The target, ribosome maturation factor RimM from Aeromonadales: MAGDVPRPMGRLGSTYGIKGWLKVQSFTEQPENLFDYSPWFIRRRGEEWREVQVEAWKPHGDGFIVKLNAVDVREEAQLYTGMEIGIKRSSLPPASEGEFYLCDLEGCKVIGLNEVELGVVSRIMDHGAAPLLVVSPSDRTKNGPKERLIPCVIGPIITSIDLEAKIIRAEWGEDY

The starting design, a 68-residue minibinder: SRKMVRILSKEEIEQLKKETAEPIKKNIRVKAEYERTGDESVIGRIPAALMGLNIRPLFILYMRLLAQ

Predicted complex (target, then binder):
Amino acid sequence: MAGDVPRPMGRLGSTYGIKGWLKVQSFTEQPENLFDYSPWFIRRRGEEWREVQVEAWKPHGDGFIVKLNAVDVREEAQLYTGMEIGIKRSSLPPASEGEFYLCDLEGCKVIGLNEVELGVVSRIMDHGAAPLLVVSPSDRTKNGPKERLIPCVIGPIITSIDLEAKIIRAEWGEDY
Amino acid sequence: SRKMVRILSKEEIEQLKKETAEPIKKNIRVKAEYERTGDESVIGRIPAALMGLNIRPLFILYMRLLAQ
């Protein structure tokens, strides 16, 4: 229900031509995959997502152009420049056994060594060697919040992930 | 397509050791040289991305990979 909010996976760029086409910046690892997901949602920052239909798309230069349904002239297309493109998590295929979408780890509580509650995953930093969970403490005490960076490496560091309970267990000390 | 994480194979763990070791070894060597000589020019030999990293999480991961 509330957890099926679209996630940004691309951005509309400048207009192309006079017949309503727009350049597209894809954030997917394989850029063409953005066009396999349906439906698209669009928004400007701070606004609500709204659904749009992709009528057509094609490669163009080193990128792509898209034709949105009912956007048929440049003047209409100009209203869309800079909008984010979002895809609902529910539109992605289920993860295989032993695999996890990194975005599904956001919001999970992290329990470290000695059953110490380290905080909640607030975001993911994806460096080349390993992804890092950014864990923000739940307690906003007089010492202020202190984010922790925990490598998301299942086995050596992450010992369990329970998405139903939203609990991650890690071999990570409070003082690390 | 999408960003996922999974349980690593033995081969992937060995590759991760190599990838983690190089930034850590390079950072240690440059810090030691700087501490020994006081020569700030040696710090410029570390890529800015490595100098800005919190290498402590990667160091802890590396030490745990070695222990396995």

The site had two main parts. A short binder strand and its flanking loops paired with the target backbone at Gly98, Phe100 and Leu102. The binder's second helix lay across a largely hydrophobic target surface including Leu149, Pro151, Val153, Pro156, Ile157 and Trp172. All structures and effects on binding here were computed, not measured.

The first candidate changed lysine 3 to tryptophan and valine 5 to methionine, and predicted binding fell sharply. Binder Lys3 and Val5 had made backbone hydrogen bonds to target Leu102 and Phe100, with the valine nestled against Leu102, Cys152 and Ile154. The candidate could not be placed reliably. Added bulk may have disturbed the strand pairing, but neither replacement could be blamed alone.

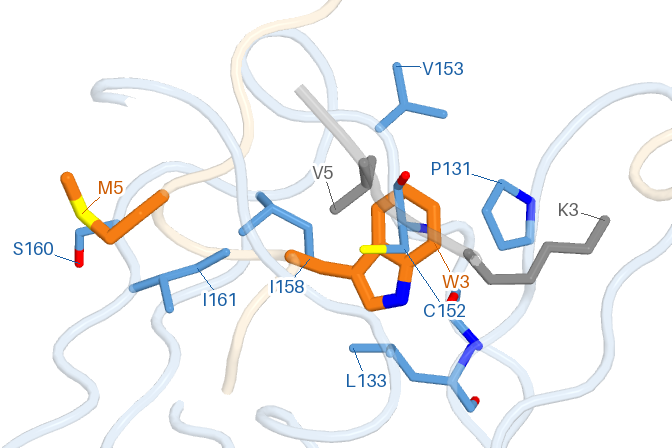
Lysine 3 to tryptophan and valine 5 to methionine, overlaid on the earlier pose, with old side chains gray, new ones orange and target residues, including Pro131 and Cys152, blue. Here and below, any dashes link polar atoms that lie close in one sampled model; the description keeps to bonds found in a majority of the models.

With leucine 65 to methionine, the candidate was predicted to rank far below the starting design as a binder. Leu65, late in the binder's second helix, had rested on target Pro156. No dependable pose emerged for methionine, so a preference for leucine's branched shape remained an inference.

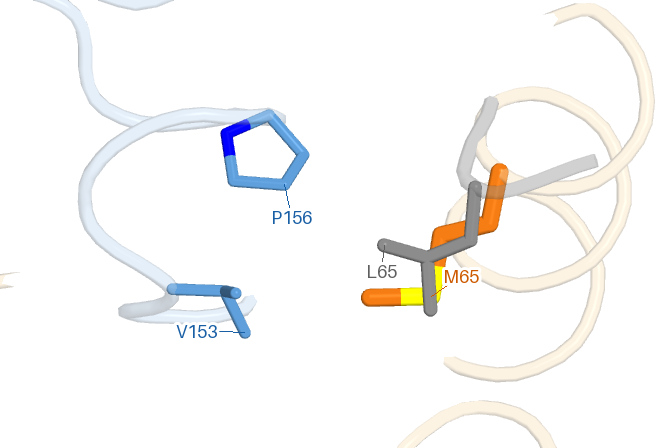
Leucine 65 to methionine, beside target Val153 and Pro156.

With arginine 45 to aspartate and proline 57 to alanine, the binder was expected to grip the target better. Loop position 45 made no steady contact either way. Ala57 kept the proline's contact with target Trp172 but left Leu149 and Pro151. Binder Leu53 gained target Leu132 and Pro151, and binder Val5 gained Pro131, while binder Leu61 lost Val153. Removing a proline may have regularized the second helix, though the replacements were not tested separately. Both entered the working design.

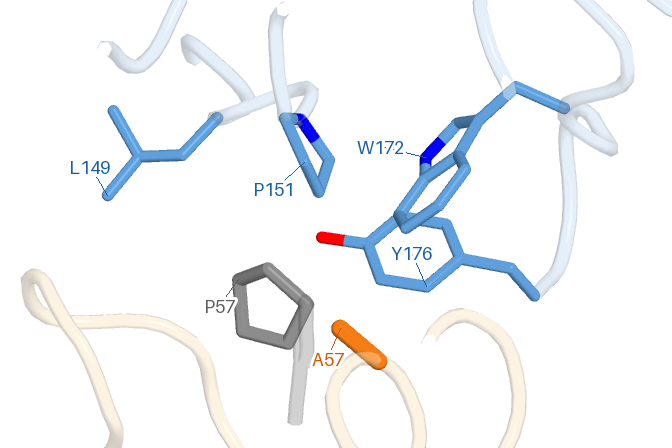
Proline 57 to alanine, among target Leu149, Pro151, Trp172 and Tyr176.

Proline 23 to aspartate was predicted to be strongly affinity-enhancing. The proline, in the binder's first helix, had made no lasting contact. Aspartate met target Gly128 and Ala129 and hydrogen-bonded to the Ala129 backbone. Binder Asp45, Ile46 and Leu50 also reached target His127, Met125 and Leu149, respectively, although the strand region lost contacts with target Glu29, Gly98 and Pro131. A carboxylate suits an exposed backbone amide, and losing proline may also have steadied the helix. This replacement was carried forward.

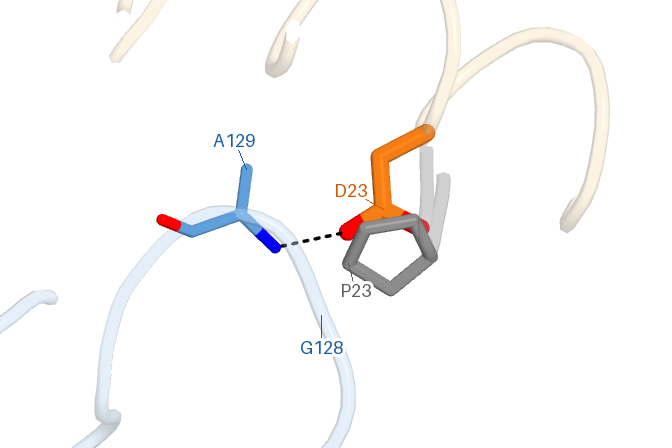
Proline 23 to aspartate near target Gly128 and Ala129, with the old binder overlaid on the new pose.

The modelled affinity conferred by arginine 6 to tyrosine and isoleucine 7 to threonine roughly equalled that of the working design. In the strand, tyrosine lay against target Glu99 as arginine had. The smaller threonine only grazed target Gly98 and Ile154, where isoleucine had sat against the latter. Binder Val5 gained contact with target Phe100, perhaps compensating. Neither replacement was kept.

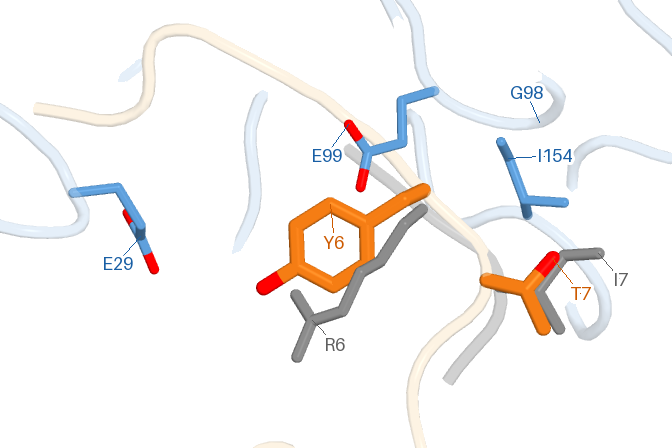
Arginine 6 to tyrosine and isoleucine 7 to threonine, near target Gly98, Glu99 and Ile154.

For asparagine 54 to tyrosine, the computed call was no real difference. In the second helix, asparagine had only brushed target Leu132 and Leu149. The ring settled against Leu132, but binder Leu50 lost target Leu149, possibly an even trade. The working design stood.

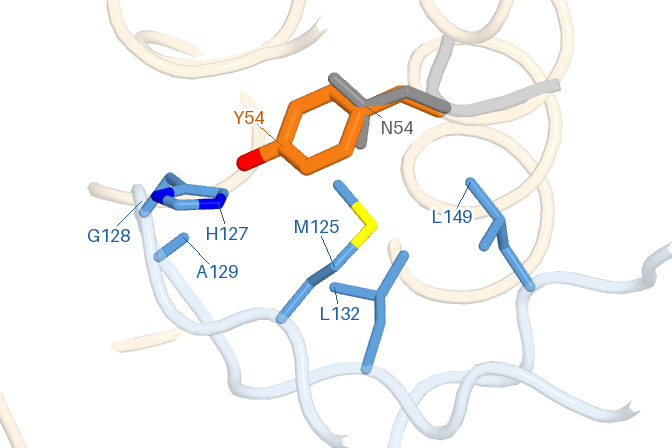
Asparagine 54 to tyrosine, near target Met125, Leu132 and Leu149.

The prediction for alanine 57 to valine was that binding stayed flat. In the working design, binder Ala57 now touched target Leu149 and Pro151. Valine added Trp172, while binder Leu50 lost target Leu149 and binder Arg64 lost its hydrogen bond to target Tyr176. Either small hydrophobic side chain seemed to fit, and alanine stayed.

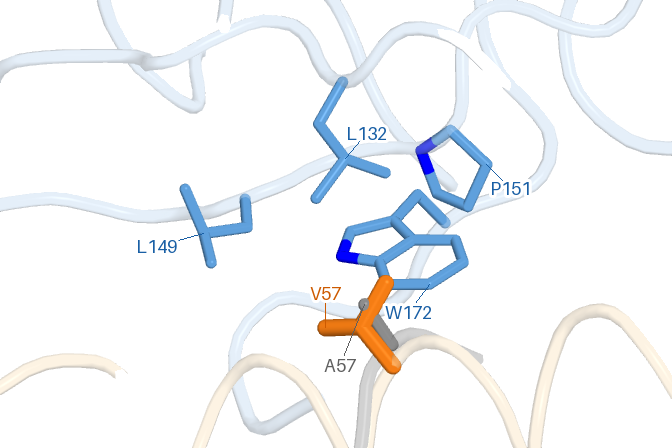
Alanine 57 to valine, among target Leu132, Leu149, Pro151 and Trp172.

With leucine 8 to tyrosine and asparagine 54 to tyrosine, the candidate was predicted to rank alongside the working design. Both rings filled out glancing contacts, binder Tyr8 reaching from its loop to target Val153, and binder Tyr54 to target Met125, Leu132 and Leu149. Binder Glu19 gained target Ala129, but binder Leu50 again lost Leu149. The added contact brought no evident benefit, and the pair was set aside.

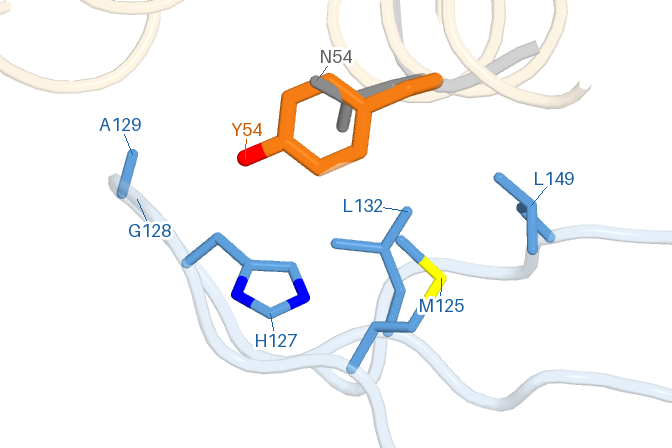
Asparagine 54 to tyrosine in this candidate, with target Met125, Leu132 and Leu149.

With isoleucine 7 to leucine and isoleucine 46 to asparagine, the modelled grip was about the same. Leucine preserved the contact with target Ile154. The polar asparagine only skimmed target Met125 and His127, where isoleucine had rested, and binder Asp45 lost His127. That loop's contacts therefore seemed to contribute little. Neither replacement was adopted.

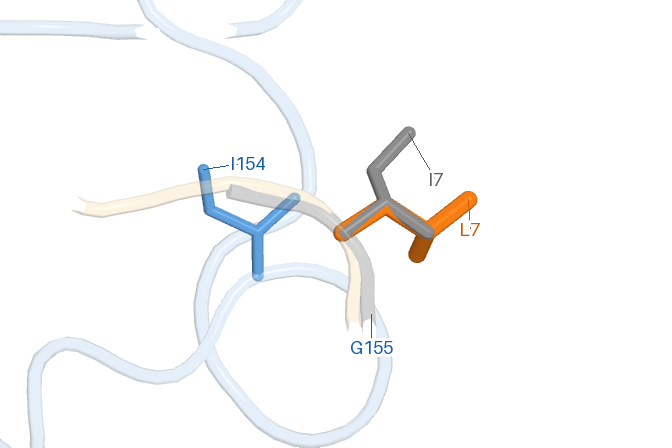
Isoleucine 7 to leucine, beside target Ile154 and Gly155.

Arginine 2 to proline with methionine 4 to leucine was computed to be affinity-neutral. Binder Arg2 had formed a salt bridge with target Asp126 and a hydrogen bond to the Gly128 backbone. Proline lay instead against target Met9, Leu92 and Tyr101. Leucine kept methionine's contacts with target Glu99, Phe100 and Tyr101 but lost Ala95. New hydrophobic contact may have offset the lost polar bonds. The working design was unchanged.

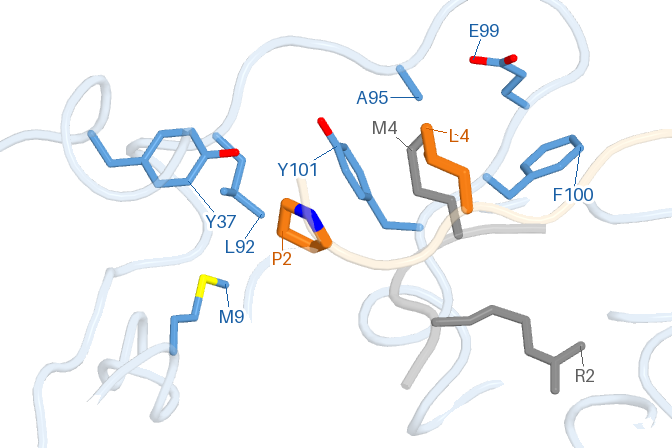
Arginine 2 to proline and methionine 4 to leucine near target Met9, Leu92 and Tyr101, with the old binder overlaid on the new pose.

The predicted affinity with lysine 3 to leucine about matched that of the working design. The backbone hydrogen bond to target Leu102 survived, and leucine added contacts with target Met9 and Tyr101. The backbone probably mattered more here than the choice between these side chains, and lysine remained.

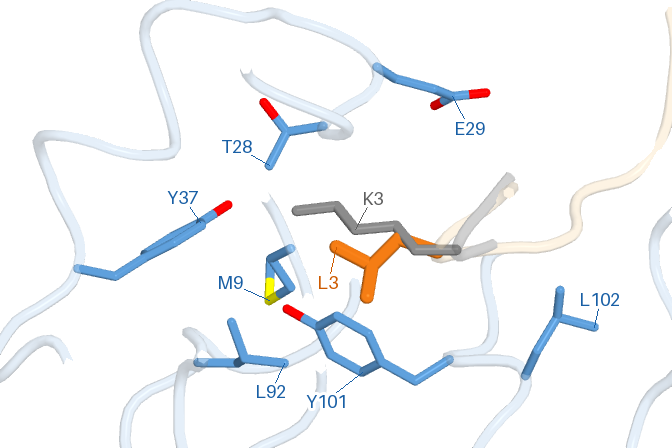
Lysine 3 to leucine, near target Met9, Tyr101 and Leu102.

For leucine 61 to tyrosine, the computed call was far worse. From the second helix, leucine had fitted against target Pro151, Val153 and Ile157. Tyrosine kept these and added Ala130. Elsewhere, however, binder Asp23 lost its packing with target Ala129, binder Ala57 lost Pro151, and binder Arg64 lost its hydrogen bond to the Pro156 backbone. The larger ring plausibly wedged the surfaces apart, and leucine was retained.

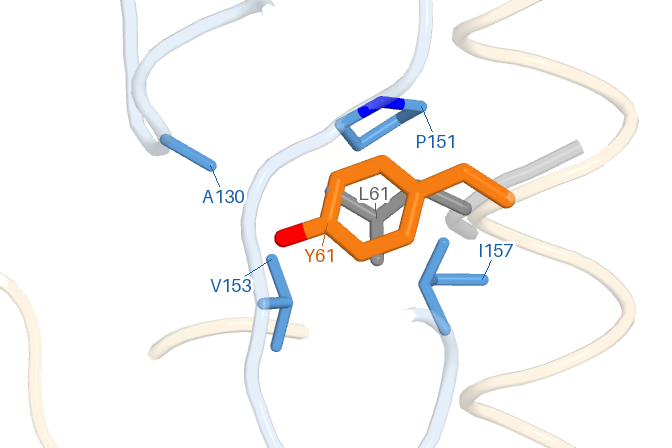
Leucine 61 to tyrosine, among target Ala130, Pro151, Val153 and Ile157.

Methionine 4 to tyrosine left predicted binding level. On the strand, methionine had spanned target Ala95, Glu99, Phe100 and Tyr101, whereas tyrosine touched only Glu99. The contacts did not explain why that loss was tolerated. Methionine stayed.

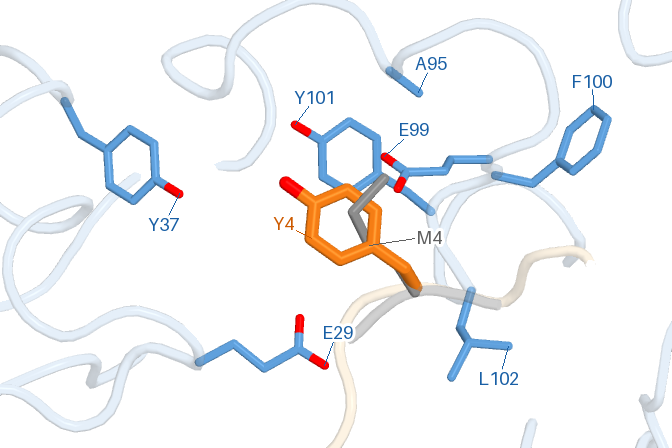
Methionine 4 to tyrosine, near target Ala95, Glu99, Phe100 and Tyr101.

With arginine 6 to lysine, the binder was expected to rank beside the working design. Both side chains leaned on target Glu99, consistent with one long, positive residue standing in for another, though tyrosine had made that contact too. Arginine was kept.

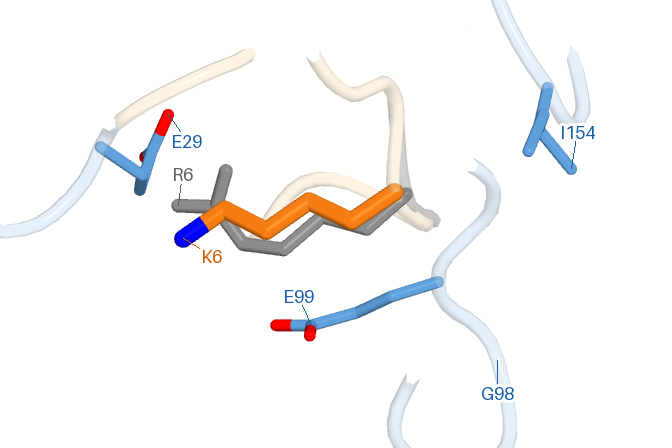
Arginine 6 to lysine, near target Glu29 and Glu99.

With arginine 64 to valine, the binder was predicted to hold the target about as well. From the second helix, arginine had hydrogen-bonded to target Tyr176 and the backbones of Pro156 and Glu171. Valine simply sat against Pro156 and Ile157, while binder Ile13 also reached target Pro156. Hydrophobic contact may have made up for the missing bonds. The replacement was not taken forward.

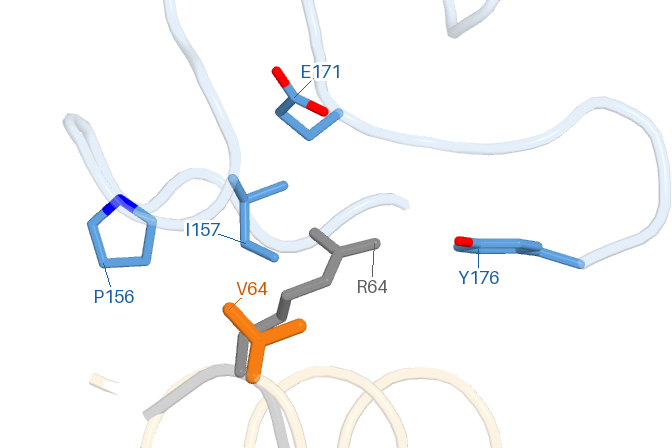
Arginine 64 to valine, among target Pro156, Ile157, Glu171 and Tyr176.

The best design overall carried proline 23 to aspartate, arginine 45 to aspartate and proline 57 to alanine. Its interface was modelled with confidence, and it was predicted to bind far better than the start.

Its sequence: SRKMVRILSKEEIEQLKKETAEDIKKNIRVKAEYERTGDESVIGDIPAALMGLNIRALFILYMRLLAQ

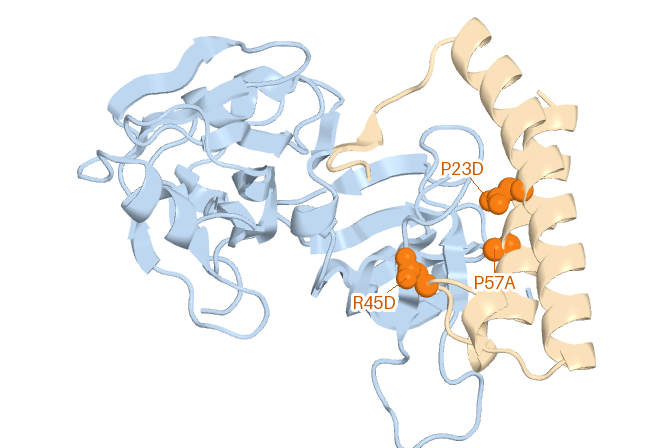
The whole final complex, with the target pale blue, the binder pale orange and side chains that differ from the start as orange spheres.

Taken together, the predictions favored a binder that paired a strand with target Phe100 and Leu102 and laid aliphatic side chains across the surface from Leu149 to Ile157. On the binder, that meant leucine at 61 and 65, a small residue such as alanine or valine at 57, and probably valine at 5. They also favored aspartate at binder position 23, within hydrogen-bonding reach of the target's Ala129 backbone. Binder positions 2, 4, 6, 7, 8, 46, 54 and 64 tolerated the alternatives tried without improving, as did position 3 with leucine.

The predictions disfavored proline at binder position 23, and possibly at 57, where its removal was tested only together with aspartate at 45. They weighed heavily against tyrosine at 61, methionine at 65, and the combination of tryptophan at 3 with methionine at 5.